# Nanobody variants against ribosomal protein uL18c

A glutamine on a helix of the large ribosomal subunit protein uL18c marked this binding site, offering a polar side chain amid alanines and larger aliphatic residues. The structures and binding outcomes described here were predicted by computer, and none was measured.

Target sequence: MKLTRKQATQRRHRRVRRKVFGTSERPRLAVFRSHQHIYAQIIDDTQHRTLAASSTLEPSVKNSELSSTSTCAASAIVGQLIAKKALEKGITQVVFDRGGKIYHGRVRTLAEAAREAGLQF

Starting nanobody: QGQLVESGGGLVQPGGSLRLSCADAGDTSFPYAKAWYRQAPGKERELVARINFIGTAKYADFVKGRFTISRDNAKSTLYLQMNSLKPEDTAMYYCARKRRLGGRFDYWGQGTRVTVSA

Co-folded model of the target and the binder:
């Protein structure tokens, strides 16, 4: 029996999480997406703490004159925001966790924008 | 694709100020980084400052706090406030933007001349 698209995505996500572990010195940049939104978190897995978070739900994204929060343009803004928040806390190096998603589209755009903004991964 | 148009250059005495503007009518759909570059006579073009869509800026070391880059995303306009100008700042100043993330600044205006002399 073939797995559903969602079940296959969940299986890939669990594998990535098992291999991707963030420390206090190199925390995990985790990305999650839905139909309407994309979310990014910087997580210290040794303490189970979120050190920074950003998403398309933030007023600064809603006020950015974009026509939609489900686009690659909105994802680029979230990438810039999470990088800014991380750098303000002295976090320059992260381990990227794509959350079981293929490195493409909105996820790739968020990551490339974060890297361009100064995060190393 | 629109044209980048710089303005605000001119002749100014040492210690003076200028504000450069760049209208970018063609860049209203994606949040690319933008920059100011300059080229003095006989020298290579060099980065002065860059800024991303959310306002995070970086400056060349020679700026030393004298210049401020900013952008107005609603007007698609890039600015450079230049204070405490020195003769060494004499150059053609160019507005630039990227056309893809992670790429180089590859879209340029015609430039505006800044001359700093007694």
């Amino acid at each position: 029996m073939k797995l559903t698209r969602k079940q296959a995505t969940q299986r890939r996500h669990r594998r990535v999480r098992r291999k991707v572990f963030g420390t206090s010195e190199r925390p995990r940049l985790a990305v999650f997406r839905s139909h309407q939104h994309i979310y990014a978190q910087i997580i210290d897995d040794t303490q189970h703490r979120t050190l920074a978070a950003s998403s398309t739900l933030e007023p600064s994204v809603k006020n950015s004159e974009l026509s939609s929060t489900s686009t690659c343009a909105a994802s680029a803004i979230v990438g810039q925001l999470i990088a800014k928040k991380a750098l303000e806390k002295g976090i320059t190096q992260v381990v990227f966790d794509r959350g079981g998603k293929i490195y493409h589209g909105r996820v790739r755009t968020l990551a490339e924008a974060a890297r361009e903004a100064g995060l190393q991964f | 694709q629109g044209q980048l148009v710089e303005s605000g250059g001119g002749l100014v005495q040492p210690g003076g100020s200028l504000r450069l503007s760049c209208a970018d009518a063609g860049d209203t759909s994606f949040p690319y980084a933008k920059a100011w570059y300059r080229q003095a006579p006989g020298k290579e073009r060099e980065l002065v400052a860059r800024i991303n869509f959310i306002g995070t800026a970086k400056y060349a070391d020679f700026v030393k706090g004298r210049f401020t880059i900013s952008r107005d995303n609603a007007k698609s306009t890039l600015y450079l406030q230049m204070n405490s100008l020195k003769p060494e700042d004499t150059a053609m100043y160019y507005c630039a933007r990227k056309r893809r993330l992670g790429g180089r600044f590859d879209y340029w205006g015609q430039g505006t001349r800044v001359t700093v002399s007694a």

Residues were numbered sequentially along each chain, without an antibody scheme. That glutamine, Gln80, hydrogen-bonded to the nanobody backbone at Pro31 in CDR1 and at Phe53 and Ile54 in CDR2. From CDR3, Lys98 formed a salt bridge with target Glu116. This nanobody was the first working design, meaning the best so far, from which each variant was made and against which it was judged.

## 1. L101A

L101A in CDR3 ranked far lower. Leu101 had rested against target Thr109 and Glu112, and the alanine variant had no reliable pose. A methyl group was probably too short to reach that helix.

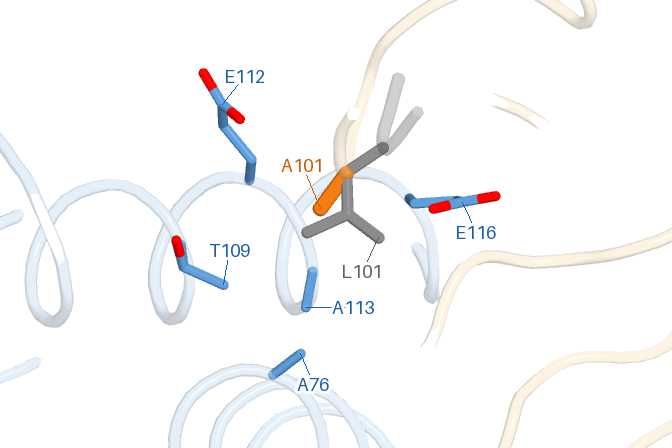
L101A near target Thr109 and Glu112, with the old side chain gray, the new one orange and target residues blue. These views use one predicted model apiece and draw its polar contacts as dashes; a bond that most other predictions lack is treated as absent in the text.

## 2. F53T

Predicted affinity was much lower with F53T in CDR2. The phenyl ring had covered target Ser64 and Ile77, a span that a small, branched threonine was unlikely to fill. The variant could not be placed with confidence.

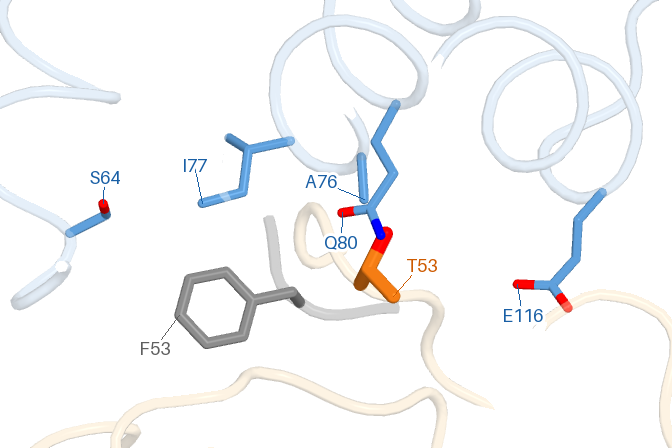
F53T laid onto the working design's pose, near target Ser64, Ile77 and Gln80.

## 3. I54N

I54N in CDR2 was expected to hurt badly. Ile54 had nestled against target Gln80, Leu81 and Lys84, whereas asparagine left the binding mode uncertain. Its amide presumably made a poor partner for the leucine and the hydrocarbon stem of the lysine.

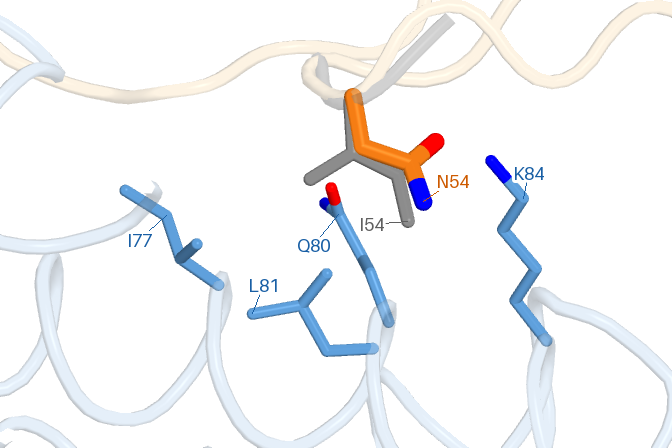
I54N laid onto the working design's pose, near target Gln80, Leu81 and Lys84.

## 4. F53N

F53N was predicted to diminish binding sharply, and no dependable complex emerged. Like threonine, asparagine lacked the broad ring that had lain against target Ser64 and Ile77, suggesting that small polar groups could not substitute.

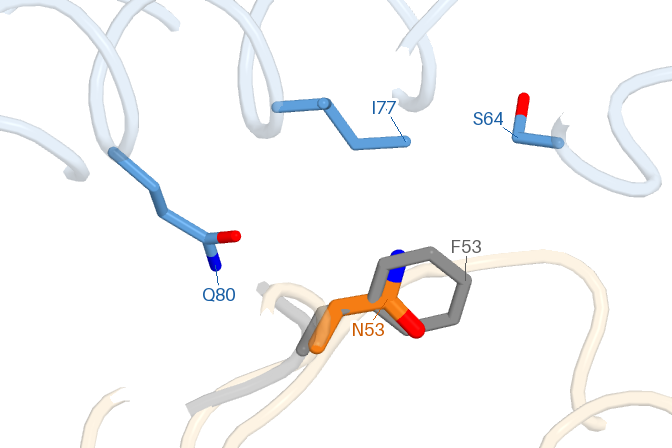
F53N beside target Ser64, Ile77 and Gln80.

## 5. A33Y

The CDR1 replacement A33Y ranked far lower. Ala33 had only grazed target Glu116, yet enlarging it left the pose unresolved. Light contact may not have meant room for a ring.

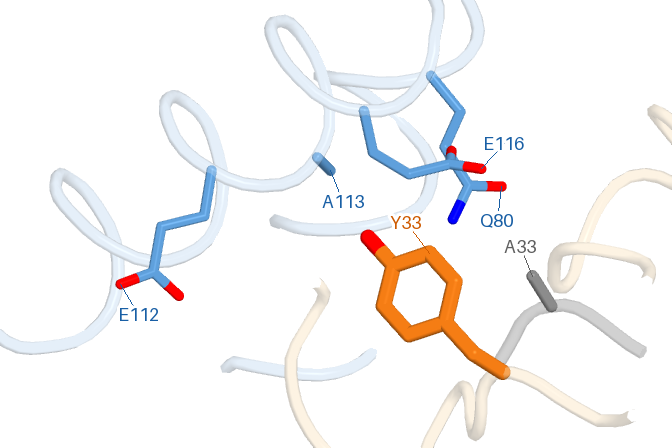
A33Y with target Gln80, Ala113 and Glu116.

## 6. F30I

With F30I in CDR1, predicted affinity was much lower. Phe30 had lain across target Cys72, Ala73 and Ala76, while the variant found no convincing position. Such small residues probably formed a shallow surface better covered by a flat ring than a branched chain.

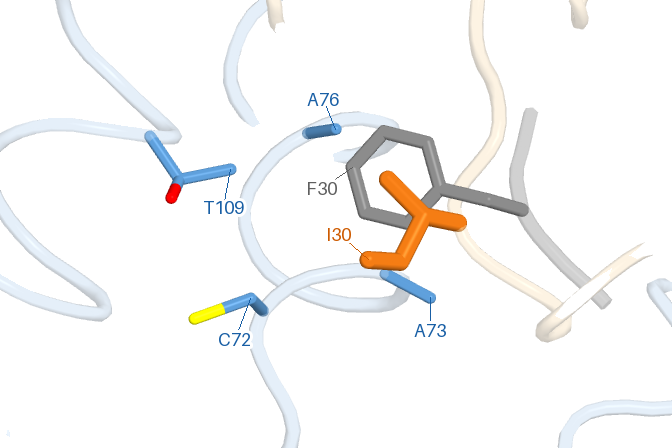
F30I against target Cys72, Ala73 and Ala76.

## 7. P31V

P31V in CDR1 was expected to hurt greatly. Pro31 had touched target Ala73 and Ile77 while its backbone bonded to Gln80. Valine gave no trustworthy pose, perhaps because proline's ring had helped hold the loop in shape.

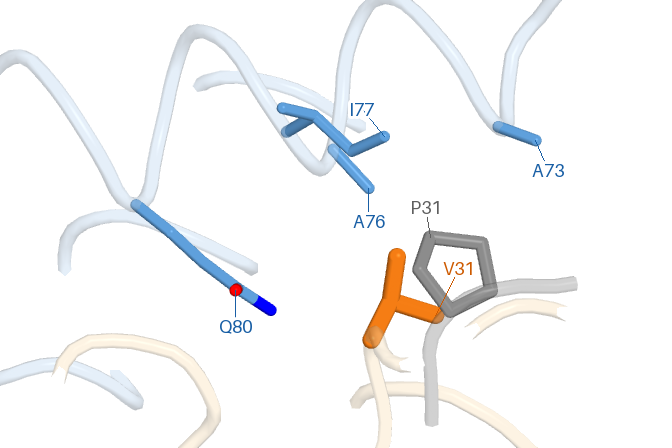
P31V near target Ala73, Ile77 and Gln80.

## 8. A33R

A33R was predicted to diminish binding severely. Arginine might in principle have paired with target Glu116, which alanine merely brushed, but no credible complex formed. Together with the tyrosine result, this suggested that bulk was the problem.

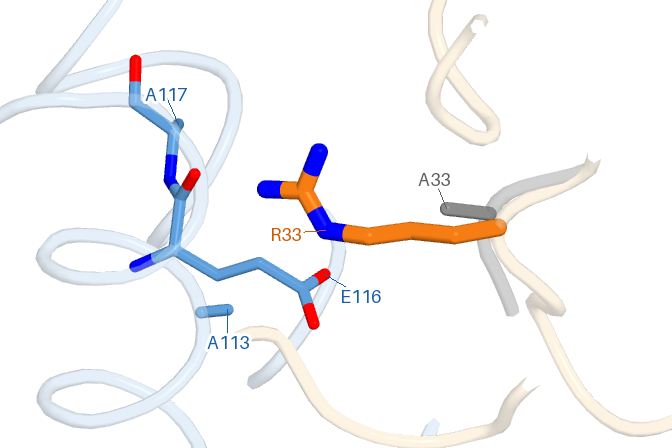
A33R laid onto the working design's pose, near target Ala113, Glu116 and Ala117.

## 9. I54Y

The I54Y variant ranked much lower. Isoleucine's fit against target Gln80, Leu81 and Lys84 gave way to an uncertain arrangement. The long, rigid tyrosine may have been too large for that spot.

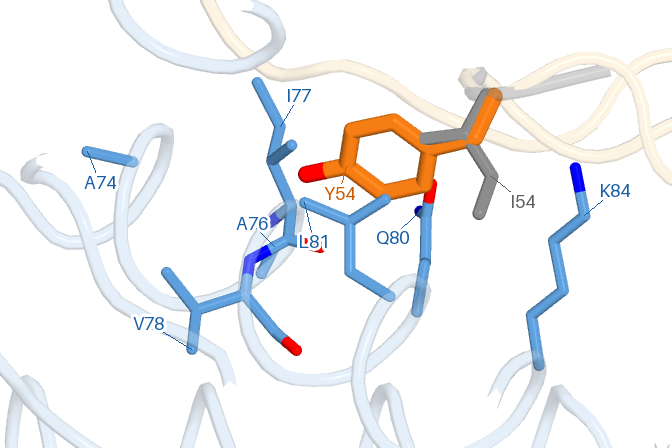
I54Y laid onto the working design's pose, near target Ile77, Gln80, Leu81 and Lys84.

## 10. F53R

F53R left predicted affinity far lower. No reliable pose replaced the ring's contacts with target Ser64 and Ile77, so a large but flexible, charged side chain apparently did not suffice. The starting nanobody remained the working design.

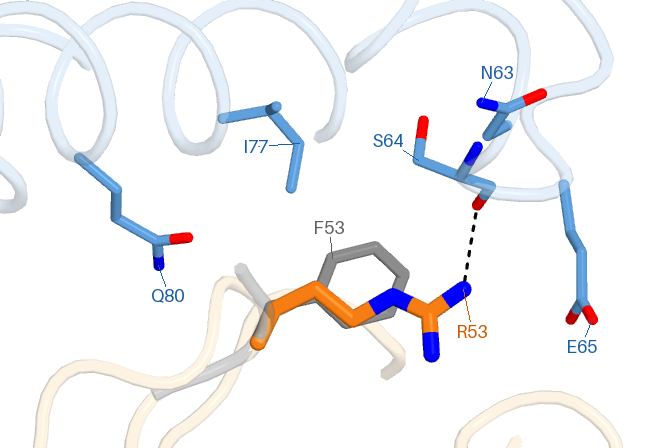
F53R with target Ser64, Glu65 and Ile77.

## 11. F53Y

F53Y was predicted to boost binding. Tyrosine kept the packing against target Ser64 and Ile77 and the backbone bond to Gln80, and added a hydrogen bond to the backbone of Glu65. The gain plausibly came from a hydroxyl reaching that target loop while the ring stayed seated. Tyr53 entered the working design.

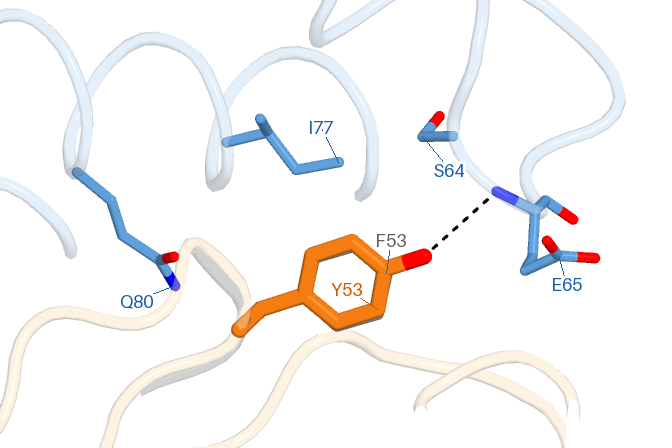
F53Y with target Ser64, Glu65, Ile77 and Gln80.

## 12. F30I

Repeated alongside Tyr53, F30I again ranked far lower. Phe30 in this background had reached target Thr109 as well as Cys72, Ala73 and Ala76, and isoleucine once more left the pose in doubt. The improved CDR2 did not compensate for losing this ring.

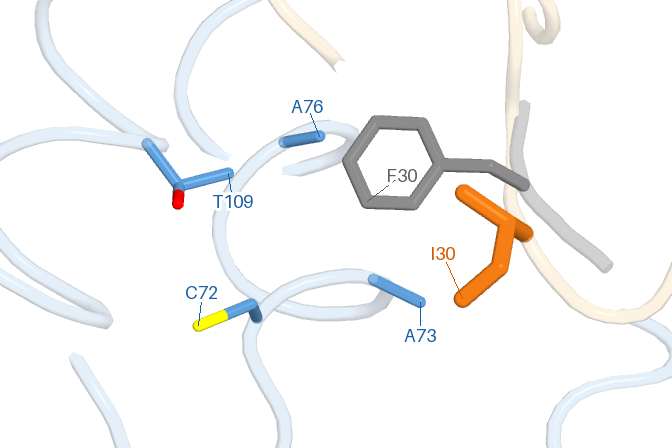
F30I near target Cys72, Ala73, Ala76 and Thr109.

## 13. S29V

S29V in CDR1 was expected to hurt severely. Serine and valine alike only skimmed target Leu66 and Ala73. Elsewhere, target Glu116 gained a salt bridge with nanobody Arg50 and lost its hydrogen bond to the backbone of nanobody Gly102. The local contacts did not explain so large a drop.

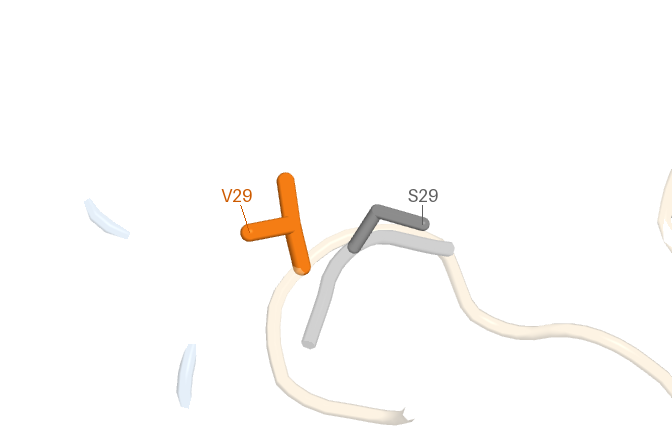
S29V, with no target residue close enough to be drawn.

## 14. N52L

Predicted affinity was higher with N52L in CDR2. Asn52 had leaned on target Gln80; leucine kept that contact and extended to Ala117, while nanobody Pro31 picked up target Ala76. A nonpolar side chain of similar size probably suited the alanine's methyl group better than an amide did. Leu52 joined Tyr53 in the working design.

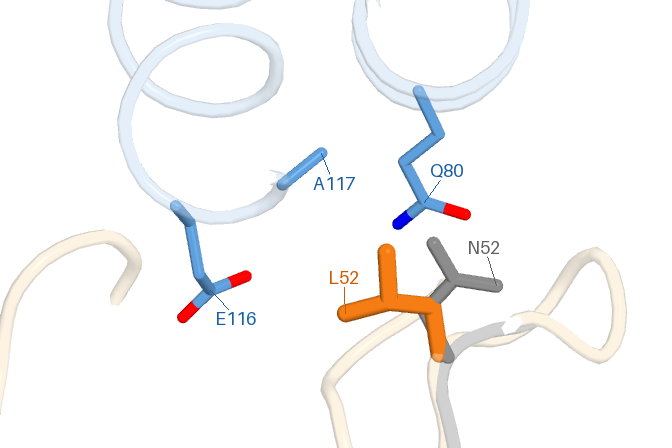
N52L beside target Gln80, Glu116 and Ala117.

## 15. F30Y

F30Y ranked lower. Of the target residues under Phe30, tyrosine retained Ala73 but gave up Cys72, Ala76 and Thr109, and nanobody Leu101 lost target Glu112. Unlike at position 53, the added hydroxyl found no hydrogen-bond partner on the target and may have displaced the ring.

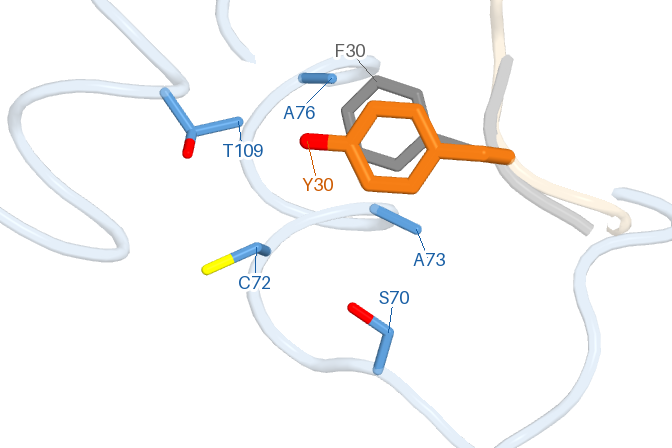
F30Y against target Cys72, Ala73, Ala76 and Thr109.

## 16. I54L

I54L was predicted to diminish binding greatly. Leucine preserved the backbone bond to target Gln80 and the packing against Gln80 and Leu81, but traded Lys84 for Ile77. Because the side chains were isomers, the result pointed to a need for isoleucine's particular branching.

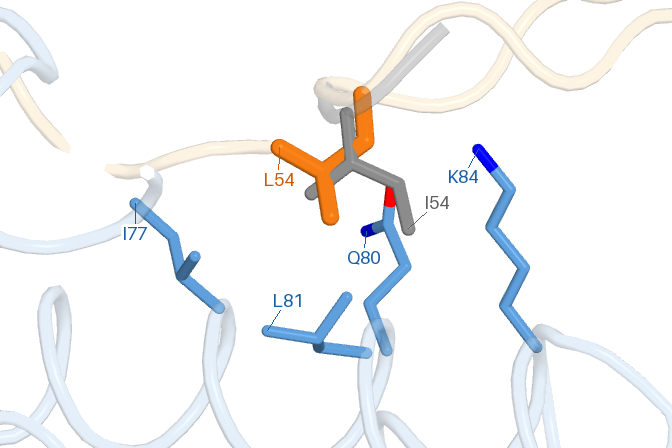
I54L among target Ile77, Gln80, Leu81 and Lys84.

## 17. L101G

With L101G, predicted affinity was lower. Leucine's packing against target Thr109 and Glu112 dwindled to a faint contact with Glu112. A new hydrogen bond from nanobody Arg50 to the backbone of target Glu116 did not make up the difference. As with alanine, lost side-chain surface was the likely cause.

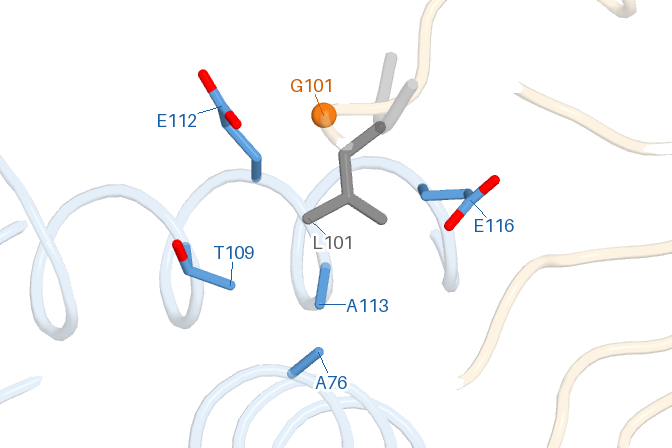
L101G near target Thr109, Glu112 and Glu116.

## 18. I54Y

Made alongside Leu52 and Tyr53, I54Y ranked far lower. Tyrosine settled against target Ile77 and Leu81, giving up Lys84 and both the packing and the backbone bond with Gln80. Nanobody Leu52 also lost Gln80, suggesting that the ring pushed CDR2 off the glutamine.

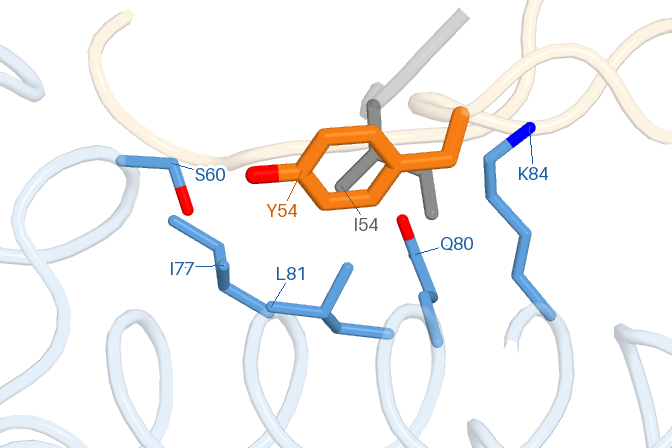
I54Y among target Ile77, Gln80, Leu81 and Lys84.

## 19. P31V

On the same background, P31V was expected to hurt. Valine reproduced proline's contacts with target Ala73, Ala76, Ile77 and Gln80, and nanobody Tyr53 gained a hydrogen bond to target Glu65. However, nanobody Phe30 left target Cys72, Ala73 and Ala76 for Glu65 and Leu66. Proline therefore seemed to matter by positioning its neighbour.

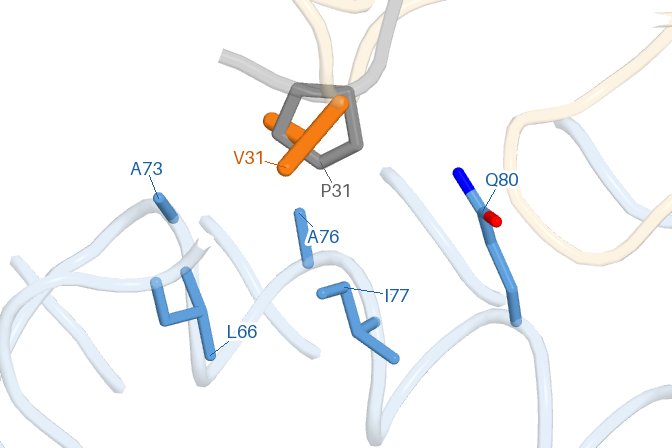
P31V with target Leu66, Ala73, Ala76, Ile77 and Gln80.

## The final design and what the target favored

The best design carried N52L and F53Y. It ranked far higher than the start, and its interface was predicted with confidence.

Final nanobody: QGQLVESGGGLVQPGGSLRLSCADAGDTSFPYAKAWYRQAPGKERELVARILYIGTAKYADFVKGRFTISRDNAKSTLYLQMNSLKPEDTAMYYCARKRRLGGRFDYWGQGTRVTVSA

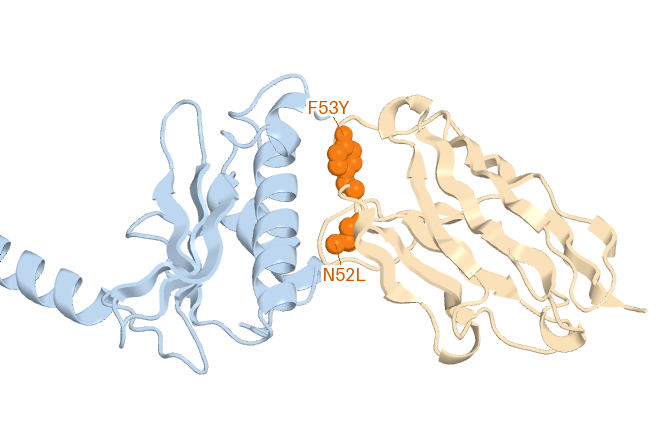
The final complex, with the target pale blue, the nanobody pale orange and the side chains changed by N52L and F53Y as orange spheres.

The predictions favored a binder that hydrogen-bonded to target Gln80 through its backbone at positions 31, 53 and 54, and surrounded it with closely fitted, mostly nonpolar side chains. In CDR1, that meant phenylalanine at 30 over target Cys72, Ala73, Ala76 and Thr109, followed by proline at 31. In CDR2, it meant leucine at 52 reaching target Ala117, tyrosine at 53 spanning Ile77 and the Glu65 backbone, and isoleucine at 54 against Leu81 and Lys84. In CDR3, leucine at 101 covered target Thr109 and Glu112, while Lys98, which was never varied, kept its salt bridge to target Glu116.

The predictions disfavored bulk at binder position 33, valine at 29 or 31, isoleucine or tyrosine at 30, a nonaromatic residue at 53 and a shortened side chain at 101. At 54, they rejected polar and aromatic replacements, and even the closely related leucine.